# Designing a minibinder against a DUF5666 domain

The target is a DUF5666 domain-containing protein from an Acidobacteriota bacterium: MRPNLLTQDMPRLLLGLAIVVAACDGSSPAAPSPYPDVAGAYSGTVVLVVDELGQEPINGTMRIDVTQSGSQVTVSGSMSLFGETEEIGTVTGTINEAGEFMFPGDSFVSEAANDPDCGEHGVTMSLVFSDGTATFGQVVETAECGQFRLNATLTKE

The starting binder has 63 residues: PPGPIIVIIVQKDGKYYAKLYPAGVDREEAIEEAKEEALEEFEIEEEEIEELEVIVFILNFFA

The two are predicted to dock like this:
């Protein structure tokens, strides 16, 4: 039941407003966020498994820099294989209260994604933040060449 | 600009060489460059370039 226009609003709201203005002279503690604090720099190992190479993994490293405002998270980084480093771009998405990052919709499809020798490519990514660790995964499924699986376990610095 | 990363893997006899390229590279030129670097890395003769196996795939990171 909303109060009627005249009678129930005036006494408590006016006093509350005045007190709130006077009480804000000092620093106020920030309200706790329901989202985990994931901001920071992370680095660690990357393992790439390519079905056509059999069971031998290719090892590398990855670094990401993470900024955050509430549930909004921006991730940028680089990857190194065989001493060669390449930027892996910047993406902004959201995390849930469990620390799972939701990638934006269309960012995974590329004009260069289809290899004529391997056929159509499907791409799945995951990024999960937990207890100072970021776990990144990517699977590239191809029609003709099997899967390429990349997994990174990154630790906050 | 950031975009997909092209991964070129060159292999011969259990040896591997990989090179990363930004999106938009001329793929045939990139493959030839990676093969030439692999010959040097594997310490094998240029005549053996036909024995190199090449795998190309694309990682769609934070594009």
């Amino acid at each position: 039941m909303r109060p009627n226009l005249l009678t129930q609003d005036m006494p408590r709201l006016l006093l509350g407003l005045a007190i709130v203005v006077a009480a804000c002279d000092g620093s106020s503690p920030a309200a706790p966020s329901p989202y985990p604090d994931v901001a920071g720099a992370y680095s660690g190992t990357v393992v790439l498994v390519v079905d056509e190479l059999g069971q031998e993994p290719i090892n590398g490293t990855m670094r990401i820099d993470v900024t955050q405002s509430g549930s909004q998270v921006t991730v940028s980084g680089s990857m190194s294989l065989f001493g060669e480093t390449e930027e892996i771009g910047t993406v902004t998405g959201t995390i849930n209260e469990a620390g799972e990052f939701m990638f934006p919709g269309d960012s995974f499809v590329s004009e260069a994604a289809n290899d004529p020798d391997c056929g159509e490519h499907g791409v799945t990514m995951s990024l999960v933040f937990s207890d100072g660790t970021a776990t990144f995964g990517q699977v590239v499924e191809t029609a003709e060449c099997g899967q390429f699986r990349l997994n990174a376990t990154l630790t906050k610095e | 600009p950031p975009g997909p990363i092209i991964v070129i893997i060159v292999q011969k006899d259990g040896k591997y060489y990989a090179k990363l390229y930004p999106a938009g590279v001329d793929r045939e030129e990139a493959i030839e460059e990676a093969k030439e670097e692999a010959l040097e890395e594997f310490e094998i003769e240029e005549e053996e370039i036909e024995e190199l196996e090449v795998i190309v795939f694309i990682l769609n990171f934070f594009a």

The site spans target strands and loops, mixing hydrophobic residues such as M79, I88, F136 and F148 with acidic ones such as E84, E86 and D115. All structures and binding effects here are computed predictions, not measurements. Each trial modifies the working design, the best so far, and substitutions always refer to the binder.

## The binder's strands and C-terminal loop

What does L20I do, given that this second-strand leucine lies against target M79, L81 and E86? It scores level with the start and is set aside. Isoleucine trades target M79 for E84 and T85, apparently an even exchange here.

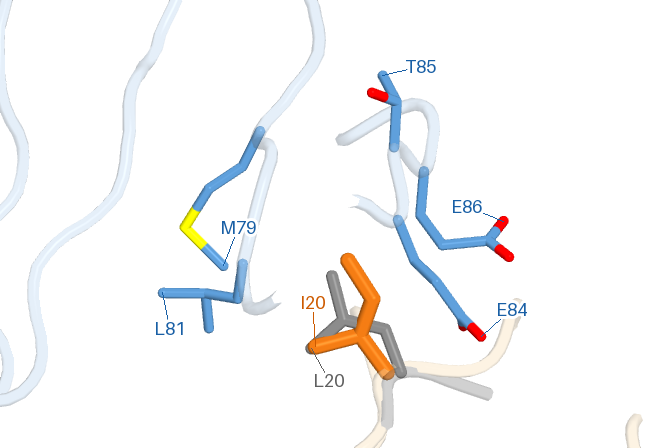
L20I near target M79, L81 and E86, with the old side chain gray, the new one orange and target residues blue. Here and below, any dashes link polar atoms that lie close in one sampled model; some don't hold up in repeat predictions, and the text doesn't count them.

How do Q11N, Y17F and F61W fare together? Q11 touches target L53, Y17 grazes F82 and E84, and loop residue F61 contacts M62, M79, I88, F136 and L150. The modelled interaction is essentially unchanged. N11 keeps target L53, F17 has no steady partner, and W61 meets I64, I88 and F136, perhaps compensating for its lost contacts.

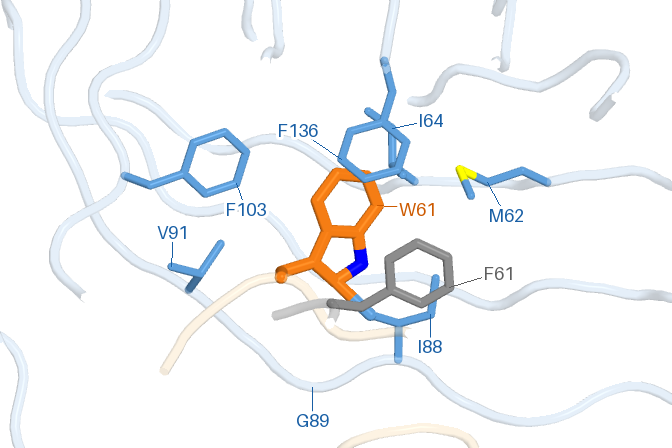
F61W among target I64, I88 and F136.

What follows from Q11S, K19V and I58M? Q11 rests on target L53, K19 forms a salt bridge with E84, and I58 touches A112 and A113. The variant scores about the same. S11 only brushes its partner, M58 keeps both alanines, and V19 touches target E84 without a charge, suggesting the bridge is dispensable here.

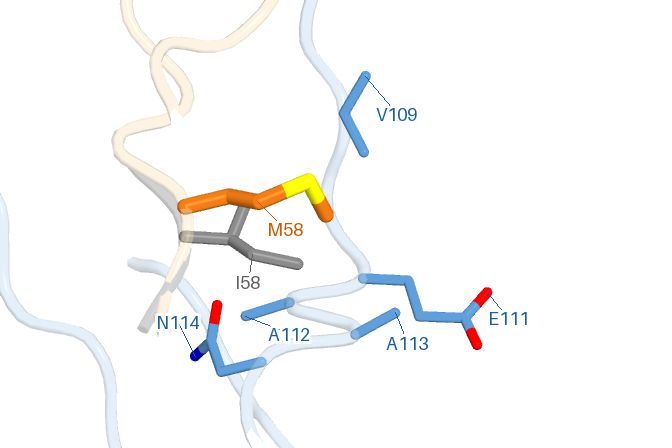
I58M beside target A112 and A113.

What about Y16Q, E32R and I58T? Y16 touches target L53 and hydrogen-bonds to E56, helical E32 has no steady partner, and I58 meets A112 and A113. Again the score hardly moves. Q16 makes only glancing contacts, R32 no steady ones, and T58 keeps target A112, so the lost interactions may contribute little.

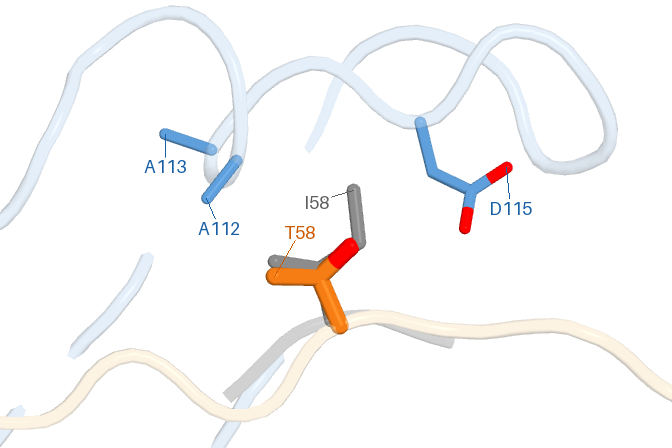
I58T near target A112 and A113.

How does the binder respond to F57M, F61Q and F62Y? F57 contacts target L48, V50 and F148, F61 the patch around M79, and F62 a pocket including V75, I88, V91 and F103. The variant scores level, leaving the starting design in place. The pose shifts: M57 keeps target L48 and F148, Q61 leaves its patch, and Y62 hydrogen-bonds to the backbone of target G89, possibly offsetting lost packing.

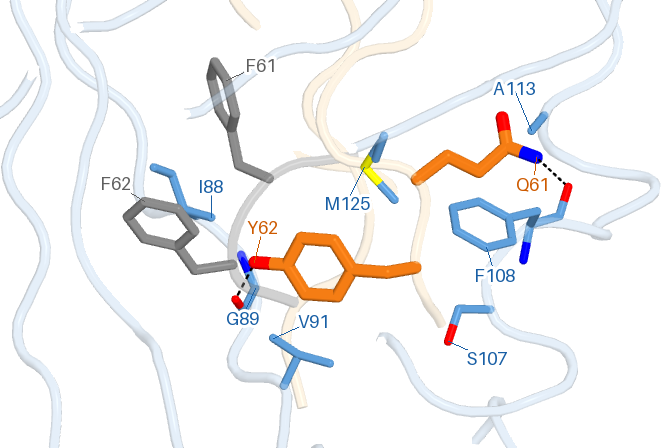
F62Y and F61Q near target I88, G89 and M125, with the old binder laid onto the new pose.

What happens with I5L, F57M and L59M? First-strand I5 touches target E86 and I88, F57 meets L48, V50 and F148, and L59 meets Q138 and L150. The modelled interaction gets stronger, and this becomes the working design. L5 adds target E87, M57 keeps its partners, and M59 switches to M79. Flexible methionines may fit the hydrophobic surface better, though no single substitution can be credited.

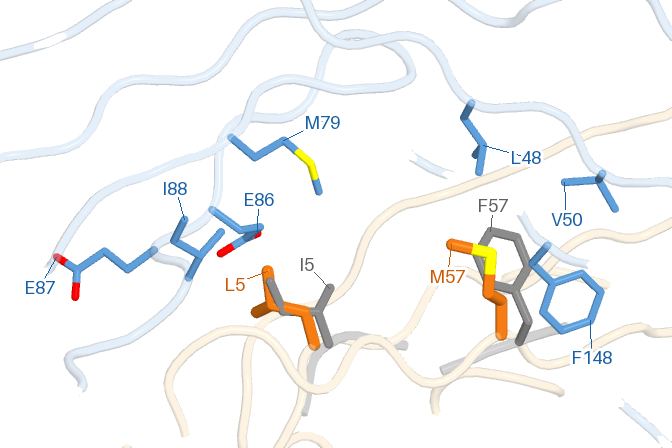
F57M and I5L with target L48, V50, F148 and E86 to I88.

## Contacts near the target's acidic residues

Where do V7L, K19M and R27L lead? V7 rests on target F82, K19 grazes F82 and E84, and helical R27 grazes N114. The variant is inferior by the score. L7 and M19 make only faint contacts and L27 no steady ones. Losing the valine's packing, or two positive charges near an acidic target, could be responsible.

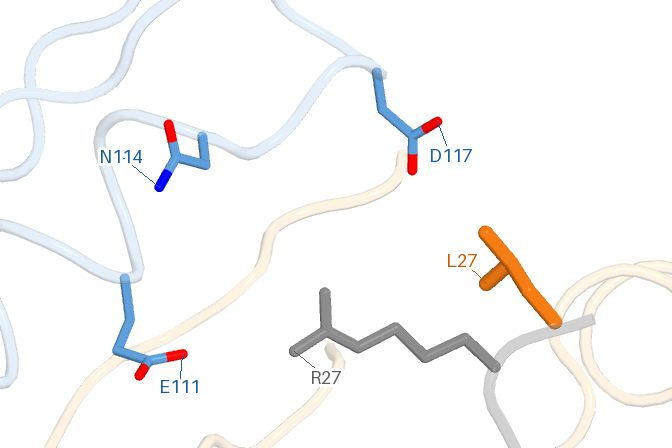
R27L near target E111, N114 and D117.

Does Y21K matter, when the tyrosine only skims target E86? The score stays about level, and the substitution is dropped. Lysine also just skims that glutamate, forming no salt bridge despite its complementary charge.

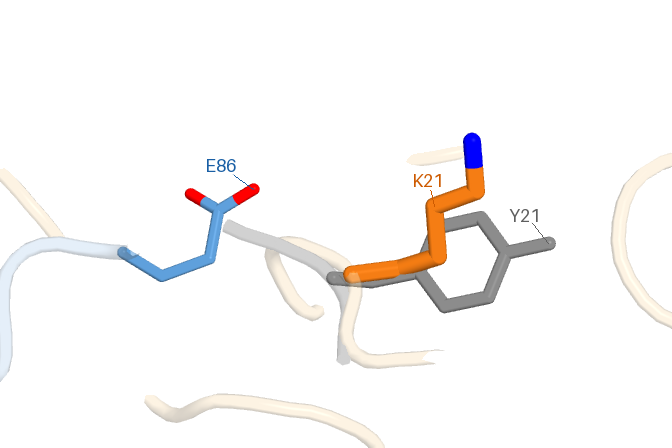
Y21K beside target E86.

What comes of I58R, where the third-strand isoleucine now lightly touches target A112, Q138 and V140? It scores above the working design and replaces it. In a shifted pose, arginine contacts target H121 and forms a salt bridge with D115. Its reach and charge plausibly supply what methionine and threonine did not in earlier combinations.

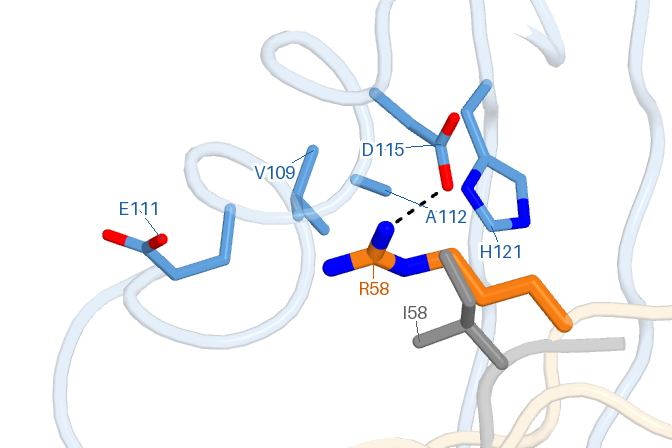
I58R with target A112, D115 and H121.

How do I6L, F61L and F62L compare? I6 grazes target D115, F61 now touches I88, and F62 occupies its pocket. The modelled interaction gets weaker. The pose shifts, L6 has no steady partner, and L61 gains contacts, but L62 no longer reaches target T90, F103 or F136. Leucine may underfill a pocket suited to an aromatic ring.

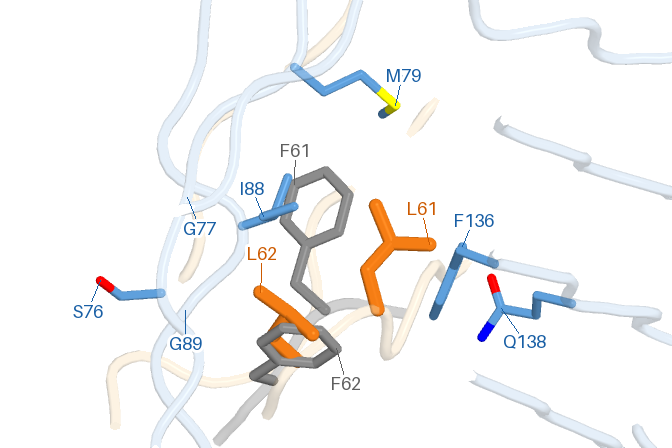
F62L and F61L near target M79, I88 and F136.

What does L20I do now that the leucine touches target F82 and E86? This time it scores below the working design. Isoleucine keeps both partners and adds target L81, so the contacts offer no explanation; the same substitution can evidently behave differently in another background.

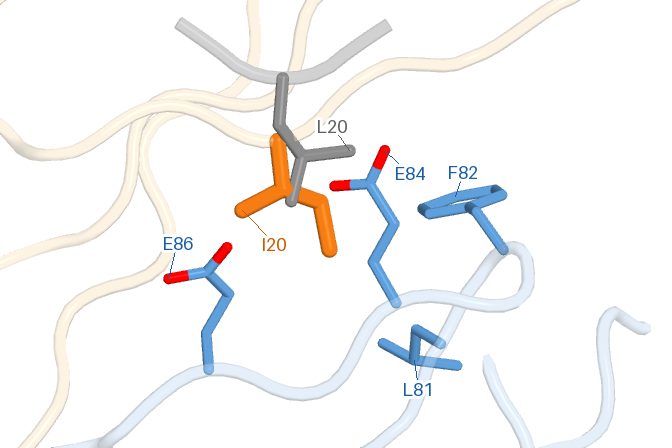
L20I among target L81, F82, E84 and E86.

What is the effect of V7I, Q11T and Y16P? V7 touches target F82, Q11 touches L53, and Y16 lies against L53, I58 and F82. The variant is far superior by the score and becomes the working design. In a shifted pose, T11 keeps target L53, P16 meets E56 and I58, and I7 grazes L48 and L81. Binder I9 gains target F148 and binder L5 regains I88, so the gain may reflect better seating of the whole sheet.

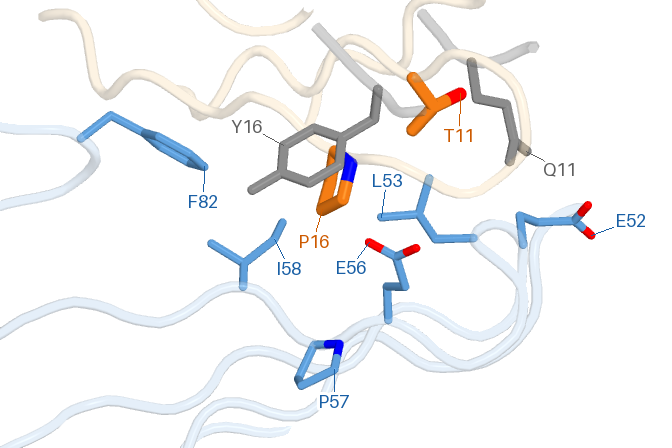
Y16P and Q11T near target L53, E56, I58 and F82.

## The binder's helices, turns and sheet

What happens when E37A removes a helical glutamate lying near the like-charged target E84? The variant scores far below the working design, with no reliable pose predicted. Relieving repulsion would ordinarily help, so the contacts do not explain this.

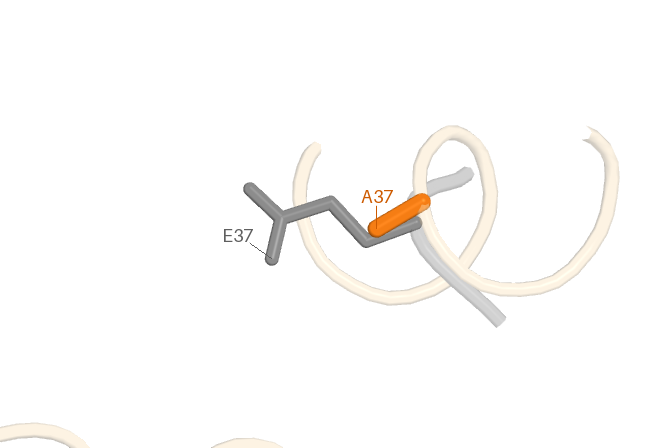
E37A, with the variant laid onto the earlier design's pose.

And P4A, at a loop proline with no steady target contact? The modelled interaction gets much weaker. Alanine has no steady partner either, but binder I9 and I55 lose target F148, and binder T11 loses L53. Proline's rigidity may help position the following strand.

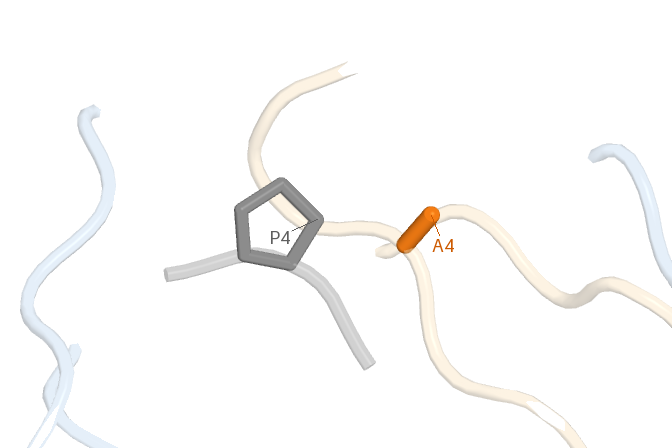
P4A, with the old binder laid onto the new pose.

How does I49K fare, at a second-helix position without a lasting target contact? It scores about the same and is not kept. Lysine likewise stays clear of the interface, which probably explains the tolerance.

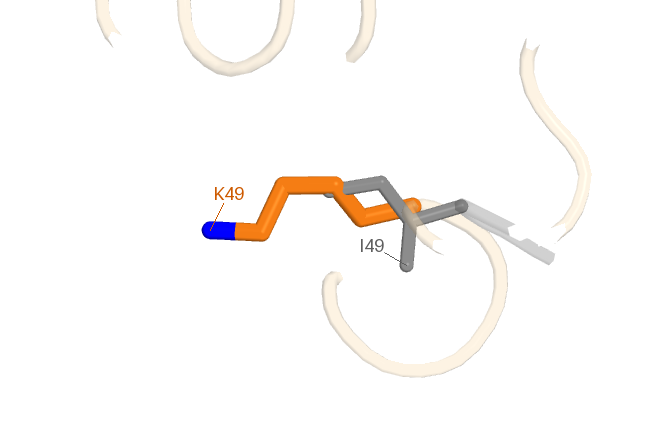
I49K, with no target residue close enough to be drawn.

What results from I9E, G14P and F61V? I9 contacts target L53, I58 and F148, G14 brushes L53 and E56, and F61 meets M79, I88, F136 and L150. The variant is far inferior by the score. The pose shifts, E9 keeps only target L53, P14 has no steady partner, and V61 loses M79 and L150 while gaining a backbone hydrogen bond to Q138. A charge on hydrophobic surface, a constrained turn or reduced packing could each contribute.

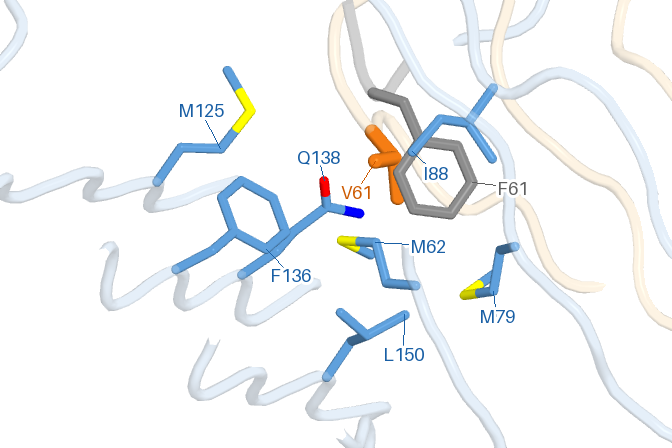
F61V near target M79, I88, F136 and L150.

What do G14H, L20F and V56N bring? G14 skims target L53 and E56, L20 rests on M79 and E86, and V56 skims D115. The score falls far below the working design's, and no dependable pose emerges. Crowding at position 20 or a disturbed turn or strand is conceivable, but the causes cannot be separated.

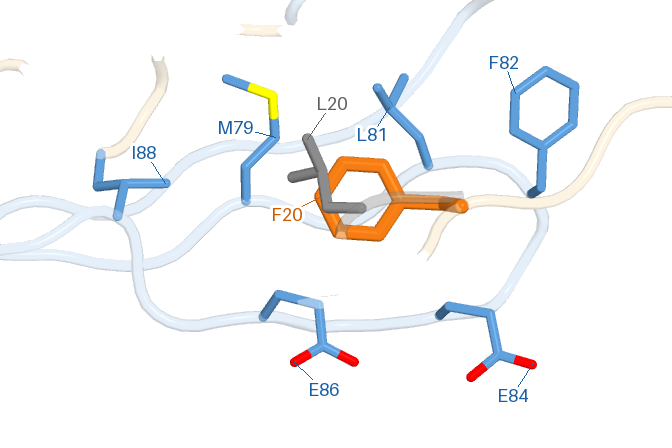
L20F near target M79, L81 and E86.

How do L5K, I7Y and M57Y affect the interface? L5 touches target E86 and I88, I7 grazes L48 and L81, and M57 lies against C118, V140, T142 and F148. The modelled interaction gets much weaker. In a shifted pose, K5 only brushes target E86, Y7 touches L81 and hydrogen-bonds to the E84 backbone, and Y57 meets L48 and F148. The new bond apparently cannot offset the lost hydrophobic packing.

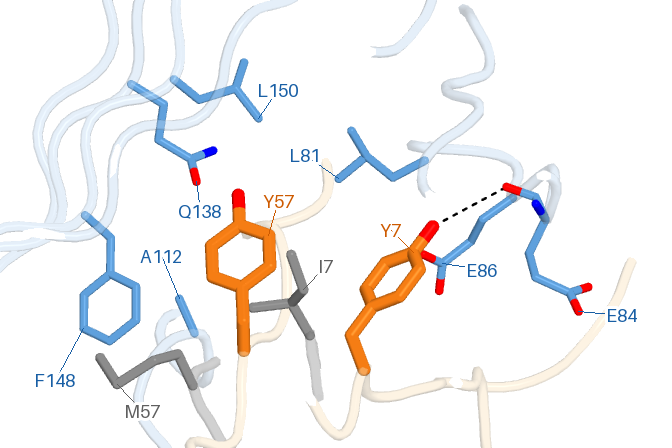
M57Y and I7Y near target L81, E84 and F148.

## The whole interface

The overall best design carries I5L, V7I, Q11T, Y16P, F57M, I58R and L59M, and scores far above the start, with a confidently predicted interface: PPGPLIIIIVTKDGKPYAKLYPAGVDREEAIEEAKEEALEEFEIEEEEIEELEVIVMRMNFFA

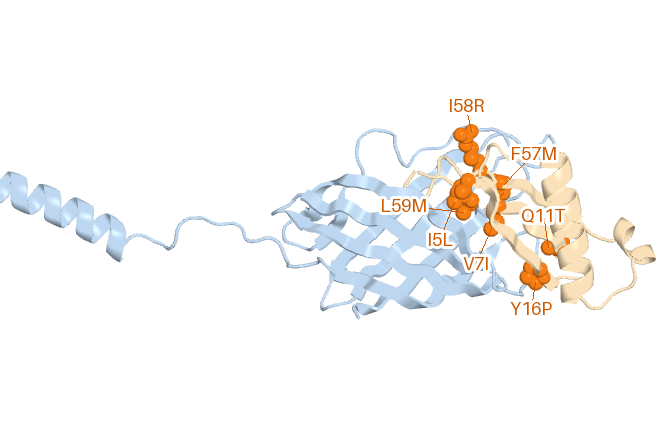
The final complex, with the target pale blue, the binder pale orange and side chains that differ from the start as orange spheres.

The predictions favor a largely hydrophobic binding face. Binder F62 fills the pocket around target V75, I88, V91 and F103 and pairs with the I88 backbone, while binder F61 covers M79, F136 and L150. An aromatic ring at 62 looks preferable; position 61 tolerated more variety early on. Aliphatic L5, I9 and L20 and flexible M57 extend the packing, with binder I9, I55 and M57 converging on target F148. Compact T11 and P16 suit the target's L53 to I58 stretch. Arginine is favored at binder position 58, although in the final pose it rests on target A112 and the D115 salt bridge is no longer evident.

The predictions also favor keeping binder P4, E37 and L20, each of which scores above its single replacement in a later design. On the weaker evidence of combined substitutions, they argue against charges at 5 or 9, tyrosines at 7 and 57, replacing G14, and shrinking both terminal phenylalanines.